# Fitting a helical minibinder to a bacterial ASCH domain

The binder covers a surface made mostly of loops on a bacterial ASCH domain-containing protein. The surface mixes lysines and arginines with aromatic side chains, exposed backbone, and an acidic stretch beside a methionine. The binder, 87 residues long, meets it with its second and third helices.

Target sequence: MTKTAEWYQGKAGRAEHLVYLNKEAKELEKLIQGDKTMIIRGAAGRKSPLGGRAKINDLVYFVETGGDLTITHRGIIANVIESEKMTKEESIDFVKRYEKELNLSKKQVDRWAGKKYLAVYEIAELEEITPFQYNREKNMDDWVITDDINKIKL

Starting binder: SLDELLKEIERFFSSFYILFKNAKSIEELKEYAKQYLEAKESMESYVHDYFKSYGSNPAFSIFQEEYNDYKDDVEELYEDLLEEFEQ

Structure prediction before any mutation:
């Protein structure tokens, strides 16, 4: 069996995540090609995903911005590095430290460098899955945490 | 239009940013946070209807990033102020 969603079985105690990747910056393409191995989030502290809510071995499903909400790939979180509260200079240095793994566009660097709280998440075991569509409803978040991805499928 | 919607969310979050900064006690801050969450839910419902009519398009991506940046700034301020009041 290669890598289809039909073999997937949820595990108790493991959170599942739906995460937007920027299509214009080619984030998903970079992950697929191995030119990017980390994603970054920051700011609001304790809402999502910061504050220990994303853990090693959690499943992550990717949806691209500007598309039709179709999910074609997933991976697992292989590492989590969350900062403490930072000065602007420390935040800039944090982004620079992981610049190779993050492979951010200039616009993305401008968005994240300077935030008081940042986290980077290493993605492993990226695989193509049987596509499904995200049921967004009213959710405006670009990182959604659930105990079961099937609850947010169309 | 998208420009008008972006201006509306900017005004929304800026208003609550100022309201939080002007809180004189932890009780007042928490009351403002309650008002914020209720108003934000209404704003999110409006945004949902707006983009549902236009489908998934590049304009939503721009909106989503700015919305979350404003939201994060306001909510980070709330947490900072909460810590200050609890000292």
């Amino acid at each position: 069996m290669t890598k289809t969603a039909e073999w997937y079985q949820g595990k108790a105690g493991r959170a599942e995540h739906l995460v937007y990747l920027n299509k214009e910056a080619k984030e998903l393409e970079k992950l697929i090609q191995g030119d990017k191995t980390m994603i970054i989030r920051g700011a609001a502290g304790r809402k999502s995903p910061l504050g220990g809510r994303a853990k090693i071995n959690d499943l992550v499903y990717f949806v691209e911005t500007g598309g039709d909400l179709t999910i074609t790939h997933r991976g697992i979180i292989a590492n989590v590095i969350e900062s403490e509260k930072m000065t602007k200079e420390e935040s800039i240095d944090f982004v620079k430290r992981y610049e190779k793994e993050l492979n951010l566009s200039k616009k993305q660097v401008d968005r994240w460098a300077g935030k008081k709280y940042l986290a980077v998440y290493e993605i492993a075991e990226l695989e193509e899955i049987t596509p499904f569509q995200y049921n967004r409803e009213k959710n405006m978040d670009d990182w959604v945490i659930t105990d079961d991805i099937n609850k947010i499928k169309l | 239009s998208l420009d008008e919607l972006l201006k509306e969310i900017e005004r929304f979050f800026s208003s609550f940013y100022i309201l939080f900064k002007n809180a004189k006690s932890i009780e007042e801050l928490k009351e403002y946070a309650k008002q914020y969450l209720e108003a934000k839910e209404s704003m999110e419902s409006y945004v949902h209807d707006y983009f549902k009519s236009y489908g998934s398009n590049p304009a939503f991506s721009i909106f989503q990033e700015e919305y979350n940046d404003y939201k994060d700034d306001v909510e980070e301020l709330y947490e900072d102020l909460l810590e200050e009041f609890e000292q």

All structures and binding changes here come from a computational model that judges predicted interfaces, and none is measured. Each design makes replacements in the baseline, the best binder so far, and is compared with it.

## Helix 3 and the target's Met140 loop

The first design changes Glu44 to Met, Gln64 to Trp and Asp72 to Gly. Glu44 rests on target Met140 and Asp72 on target Ala44, while Gln64 lies against target Tyr20 and hydrogen-bonds to the backbone of Met140 and Asp141. Predicted affinity turns out far lower. The model cannot place this binder reliably, but losing the glutamine's backbone bonds is one plausible cause.

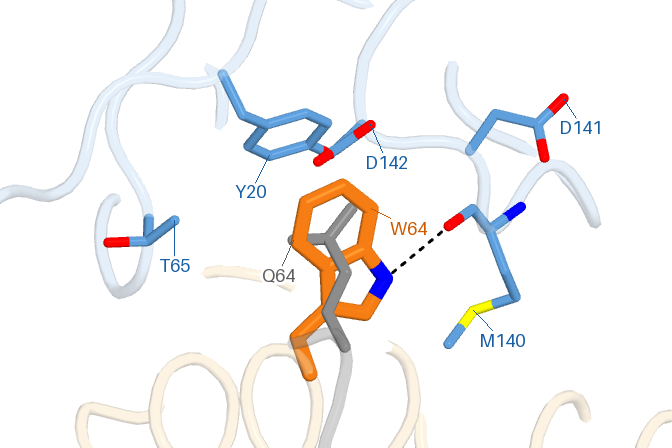
Gln64 to Trp, with the old side chain gray, the new one orange, and target Tyr20, Thr65, Met140, Asp141 and Asp142 blue. The close-ups each come from a single predicted structure, whose polar contacts are dashed; the text follows the consensus of the predictions, so the two can differ.

The next design takes Lys40 to Thr, Gln64 to Asn and Tyr67 to Phe. Lys40 has no lasting contact, and Tyr67 joins Gln64 at target Met140. The binder is expected to bind less tightly, and its position is uncertain. Asparagine keeps the amide but may be too short to reach the same backbone.

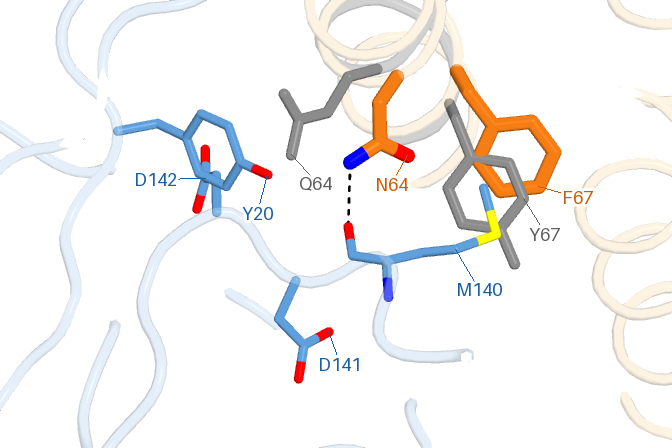
Gln64 to Asn and Tyr67 to Phe, with target Tyr20, Met140, Asp141 and Asp142.

Ser56 to Ala is paired with Tyr67 to Arg. Ser56 only grazes target Gly67, Asp68 and Leu69, whereas Tyr67 leans on target Met140. Judged against the baseline, the modeled hold is looser. No dependable structure emerges, though a charged arginine seems a poor substitute for a ring beside methionine.

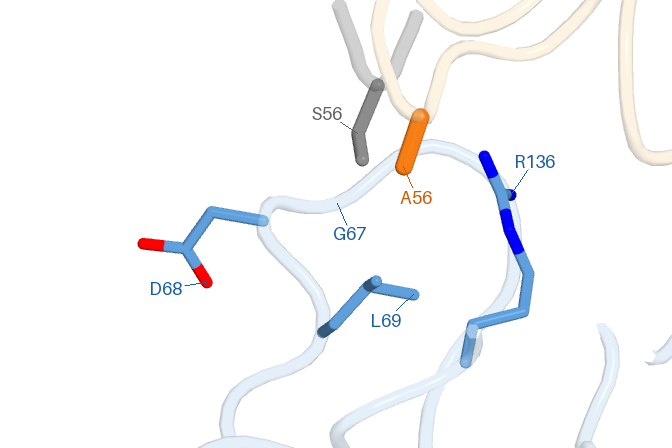
Ser56 to Ala, with target Gly67, Asp68, Leu69 and Arg136.

## The target's basic side chains and their neighbors

His48 to Asp comes with Glu79 to Asp. His48 lies along target Glu137 and Lys138, hydrogen-bonding to the Glu137 backbone, and Glu79 touches target Arg46. Predicted affinity probably stays level with the baseline. Asp48 gives up the backbone bond for a salt bridge to target Arg136, and Asp79 hydrogen-bonds to target Tyr8 and the Arg46 backbone. Gains and losses may cancel, and neither replacement is kept.

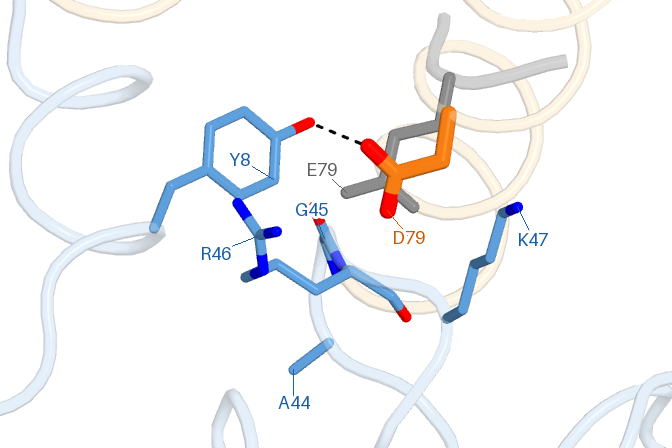
Glu79 to Asp, with target Tyr8, Ala44, Gly45, Arg46 and Lys47.

Glu65 to Ser and Glu83 to Ser each remove a negative charge. Glu65 forms a salt bridge with target Arg111 and a hydrogen bond with target Asn22, while Glu83 has no steady partner in this baseline. In the model, the pair appears to impair binding. The placement is unreliable, but serine has neither the charge nor the length to pair with Arg111 as glutamate does.

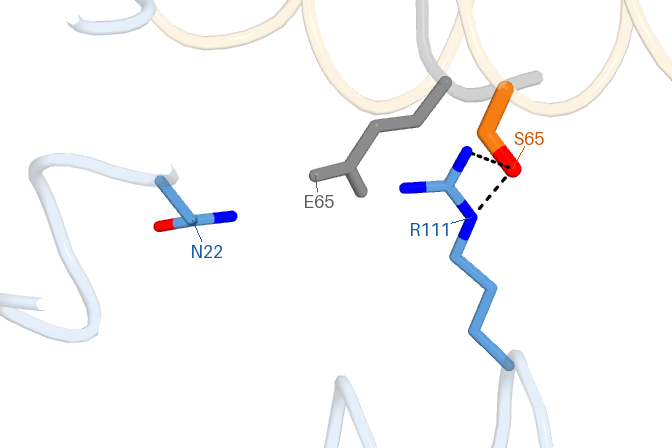
Glu65 to Ser, with target Asn22 and Arg111.

Gln64 to Trp returns, now with Glu65 to Ile. The old residues bond to the backbone of the target's Met140 loop and to target Asn22 and Arg111, respectively. Computed affinity turns out far lower, with no trustworthy binding arrangement. Putting hydrophobic side chains at both positions may leave those polar target groups without partners.

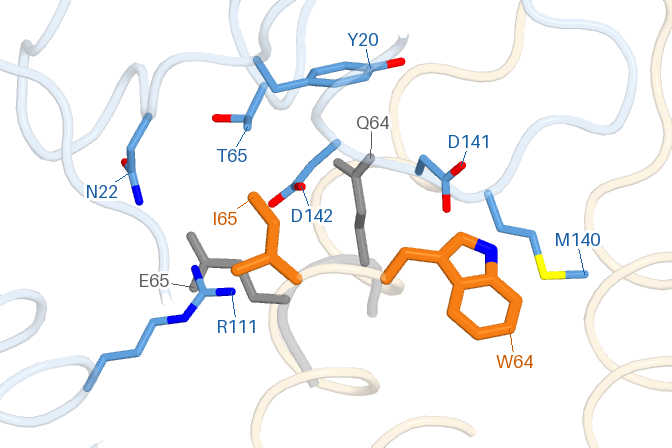
Gln64 to Trp and Glu65 to Ile, with target Tyr20, Asn22, Thr65, Arg111, Met140, Asp141 and Asp142.

Another design changes Phe51 to Asn and Asp69 to Gly. Phe51 brushes target Arg136, and Asp69 forms salt bridges with target Arg111 and Lys115. The binder is expected to bind about as tightly, so the baseline stands. Gly69 loses those bridges, but binder Asp72 now pairs with Arg111, suggesting that a neighboring acid can cover for the loss.

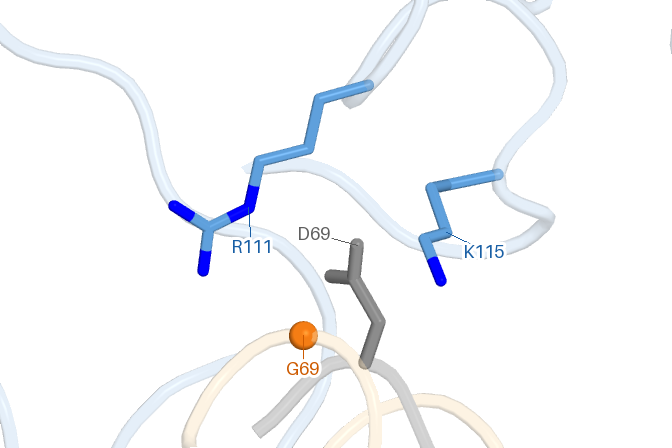
Asp69 to Gly, with target Arg111 and Lys115.

## The middle of helix 3 and the face of helix 2

Tyr67 to Trp and Asp72 to Tyr both enlarge a side chain. Tyr67 sits on target Met140, and Asp72 touches target Ala44. Against the baseline, the predicted hold is far firmer, and this design becomes the new baseline. Trp67 stays on Met140, while Tyr72 spreads over target Gly42, Ala43, Ala44, Trp112 and Asp142 and hydrogen-bonds to Asp142. Binder Asn68 also gains a bond to that residue's backbone. The larger rings probably bury more surface, though their contributions cannot be separated.

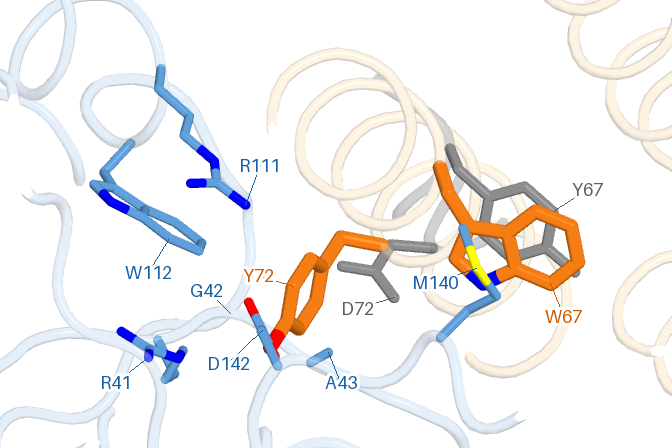
Asp72 to Tyr and Tyr67 to Trp, with target Arg41, Gly42, Ala43, Arg111, Trp112, Met140 and Asp142.

On helix 2, Ser45 to Tyr accompanies His48 to Leu. Ser45 now only skims target Lys138, and His48 retains its bond to the target Glu137 backbone. Modeled affinity probably sinks far below the baseline. Tyr45 lies against Lys138, and Leu48 touches target Arg136, Lys138 and Met140 but leaves Glu137. Binder Tyr36, Leu37 and Glu75 all lose contact with target Trp7, so the cost may lie in how the helices sit.

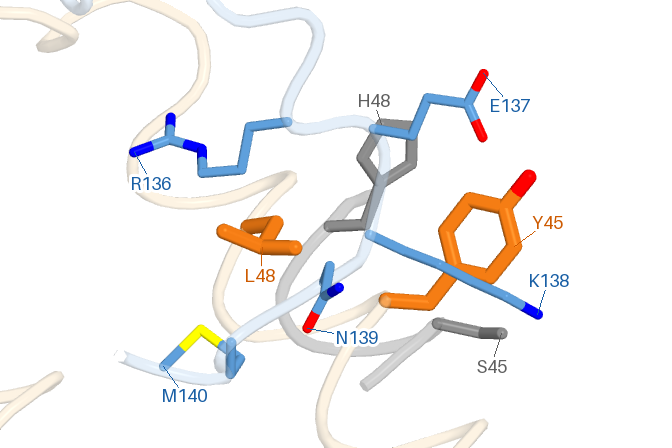
His48 to Leu and Ser45 to Tyr, with target Arg136, Glu137, Lys138, Asn139 and Met140.

Next come Glu44 to Gln and Asp80 to Glu. Glu44 touches target Lys138 and Met140, close to the like charge of target Asp141, and Asp80 forms salt bridges with target Lys85 and Lys116. As modeled, the changes appear to impair binding. The binder shifts, Gln44 keeps only Lys138, and Glu80 turns to target Arg46. Leaving the lysines may cost more than easing the repulsion gains.

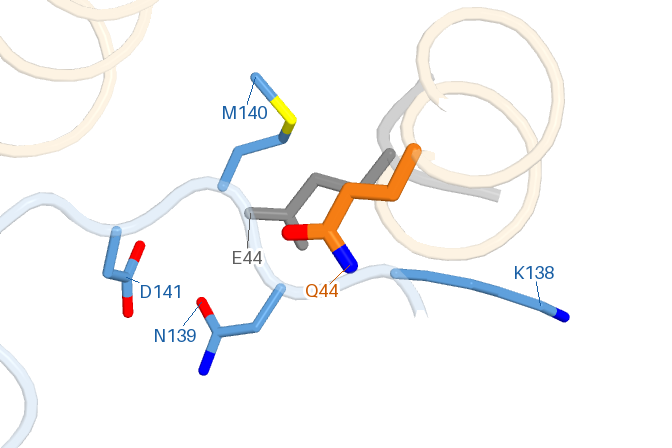
Glu44 to Gln, with target Lys138, Asn139, Met140 and Asp141.

## The target's Trp7 edge and Lys138 loop

This design combines Glu41 to Gln, Glu75 to Val and Glu83 to Lys. Glu41 makes no regular contact, and Glu75 lies on target Trp7 and Ala44. In the current baseline, Glu83 forms a salt bridge with target Lys47 and a hydrogen bond with target Tyr117. Predicted affinity turns out far lower. Val75 keeps Ala44 but misses Trp7, and Lys83 hardly reaches Tyr117. Reversing a charge beside Lys47 is a likely contributor.

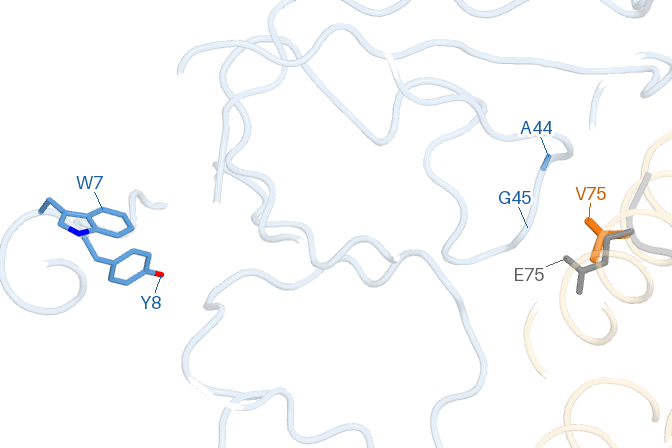
Glu75 to Val, with target Trp7, Tyr8, Ala44 and Gly45.

Glu44 to Val and Trp67 to Asn alter residues that both touch target Met140, with Glu44 also meeting target Lys138. The binder is expected to bind far less tightly, and the model finds no convincing position for it. The smaller side chains may leave the methionine poorly covered.

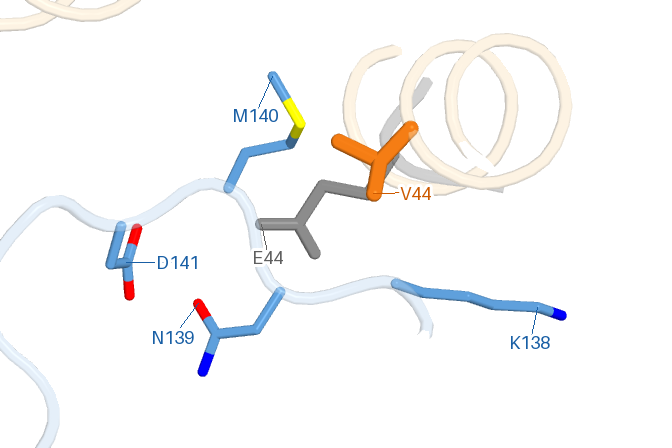
Glu44 to Val, with target Lys138, Asn139, Met140 and Asp141.

Glu41 to Gln is tried again, with Glu75 to Arg and Glu83 to Leu. As before, Glu41 is free, Glu75 meets target Trp7 and Ala44, and Glu83 engages target Lys47 and Tyr117. The computed hold is far looser than the baseline's, and the geometry is unresolved. Both designs that strip these acids fare badly, suggesting that this basic region prefers a negatively charged partner.

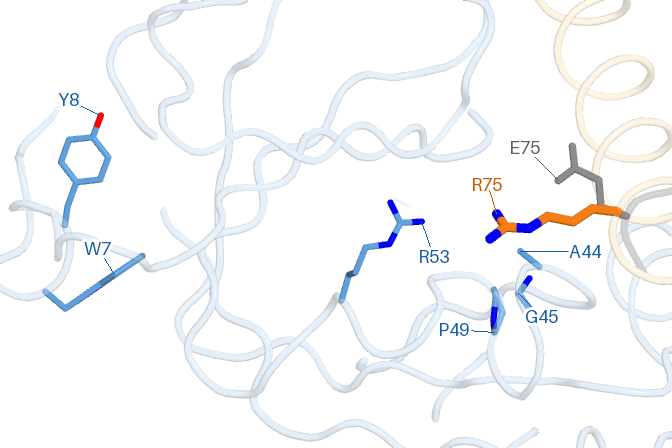
Glu75 to Arg, with target Trp7, Tyr8, Ala44, Gly45, Pro49 and Arg53.

## Along helix 3 and across to the target's Glu137

Asn57 to Glu is combined with Tyr72 to Leu. Asn57 has no stable contact, while Tyr72 covers target Gly42 to Ala44, Trp112 and Asp142. Predicted affinity probably rises above the baseline, and both replacements are carried forward. Glu57 lies on target Gly66, Gly67 and Leu69 and forms a salt bridge with target Arg136. Leu72 keeps only Gly42, but binder Glu65 regains its bridge to target Arg111. The added charge pairs may outweigh the lost packing; leucine is not shown to be better than tyrosine on its own.

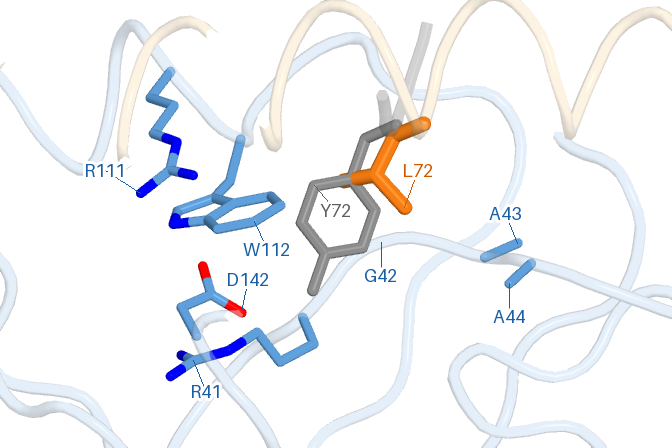
Tyr72 to Leu, with target Arg41, Gly42, Ala43, Ala44, Arg111, Trp112 and Asp142.

Glu57 to Ala and Asn68 to Leu follow. Glu57 pairs with target Arg136, and Asn68 bonds to the target Met140 backbone while touching Asp141 and Asp142. The modeled changes appear to impair binding. Ala57 still meets target Gly66 and Gly67, and Leu68 meets Asp142, but the salt bridge and hydrogen bond are gone. Either loss could explain the result.

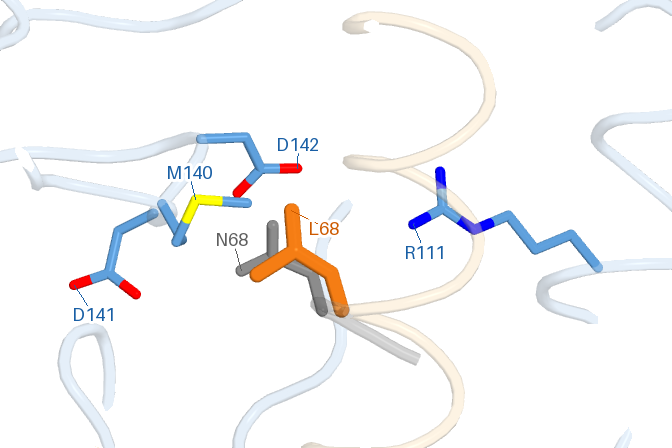
Asn68 to Leu, with target Arg111, Met140, Asp141 and Asp142.

Pro58 to Gln goes with Gln64 to Tyr. Pro58 grazes target Gly66, and Gln64 touches target Tyr20 and Asp142 while bonding to the Asp141 backbone. Computed affinity turns out far lower. Gln58 remains marginal, and Tyr64 adds contact with target Thr65 but loses the backbone bond. Aromatic and shorter substitutes alike appear only in weaker designs, which suggests that glutamine's amide and reach both matter, although it is never replaced alone.

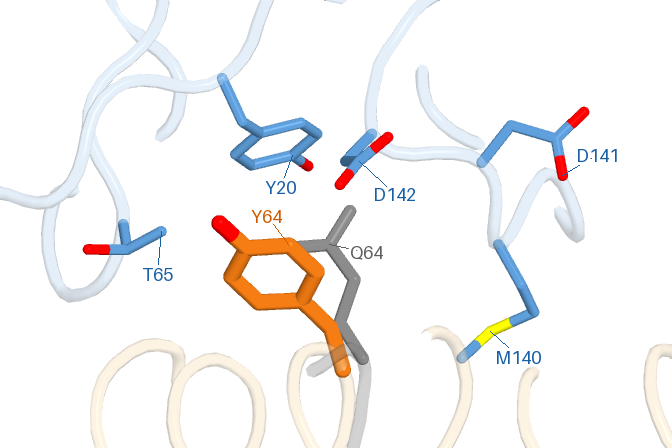
Gln64 to Tyr, with target Tyr20, Thr65, Met140, Asp141 and Asp142.

Glu8 to Ala, His48 to Tyr and Phe63 to Val span the binder's helices. Glu8 has no steady target contact, His48 holds target Glu137 and Lys138, and Phe63 rests on target Met140. The binder is expected to bind more tightly, and all three replacements are kept. Tyr48 covers Glu137 and Lys138 without the backbone bond. Val63 draws back from Met140 as binder Gln64 gains contact with it. The ring at 48 may suit those long side chains, but the contacts do not clearly explain the gain.

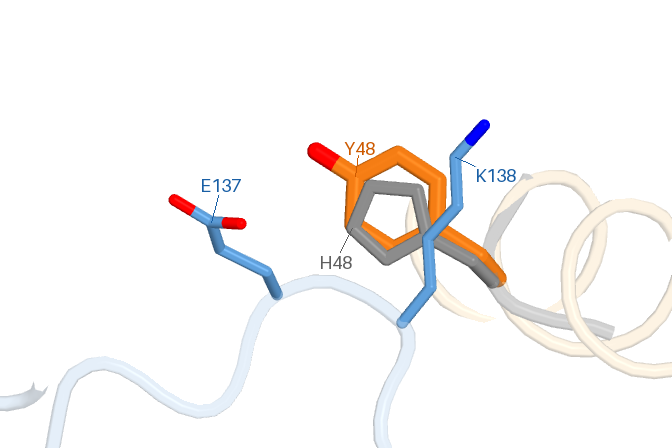
His48 to Tyr, with target Glu137 and Lys138.

## What the target wants from a binder

That last design is the best overall, with a confidently modeled interface and predicted binding far stronger than the start's. It carries Ala8, Tyr48, Glu57, Val63, Trp67 and Leu72.

Final binder: SLDELLKAIERFFSSFYILFKNAKSIEELKEYAKQYLEAKESMESYVYDYFKSYGSEPAFSIVQEEWNDYKLDVEELYEDLLEEFEQ

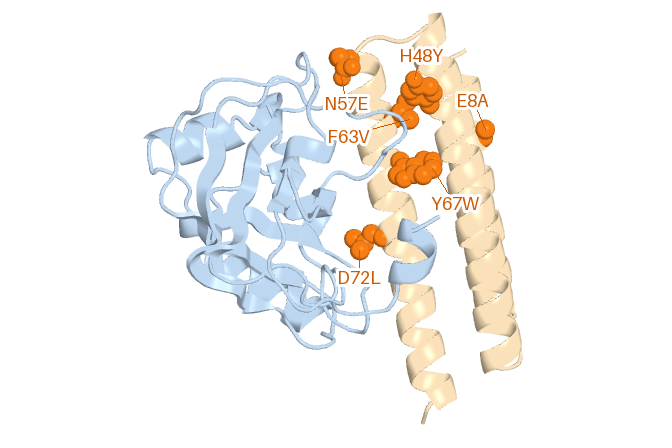
The whole final complex, with the target pale blue, the binder pale orange, and side chains that differ from the start as orange spheres.

The predictions favor nonpolar cover for target Met140, supplied by binder Val47, Phe60 and Trp67, beside amides at Gln64 and Asn68 that bond to the same loop's backbone. They favor tyrosine or leucine at binder position 72, over target Gly42, and accommodate tyrosine at 48, along target Glu137 and Lys138.

Around this center, they favor acids facing the target's basic residues: binder Glu57 at Arg136, Glu65 at Arg111, Asp80 at Lys85 and Lys116, and Glu83 at Lys47. Binder Glu75 joins Tyr36 and Leu37 against target Trp7. Binder Asp69 and Phe63 appear more dispensable.

The predictions disfavor designs that replace Gln64 or Glu44, put a small polar or charged residue at 67, or remove the acids at 65, 75 and 83. Because replacements always come in groups, these preferences are inferred from combinations, and none is established for a single position.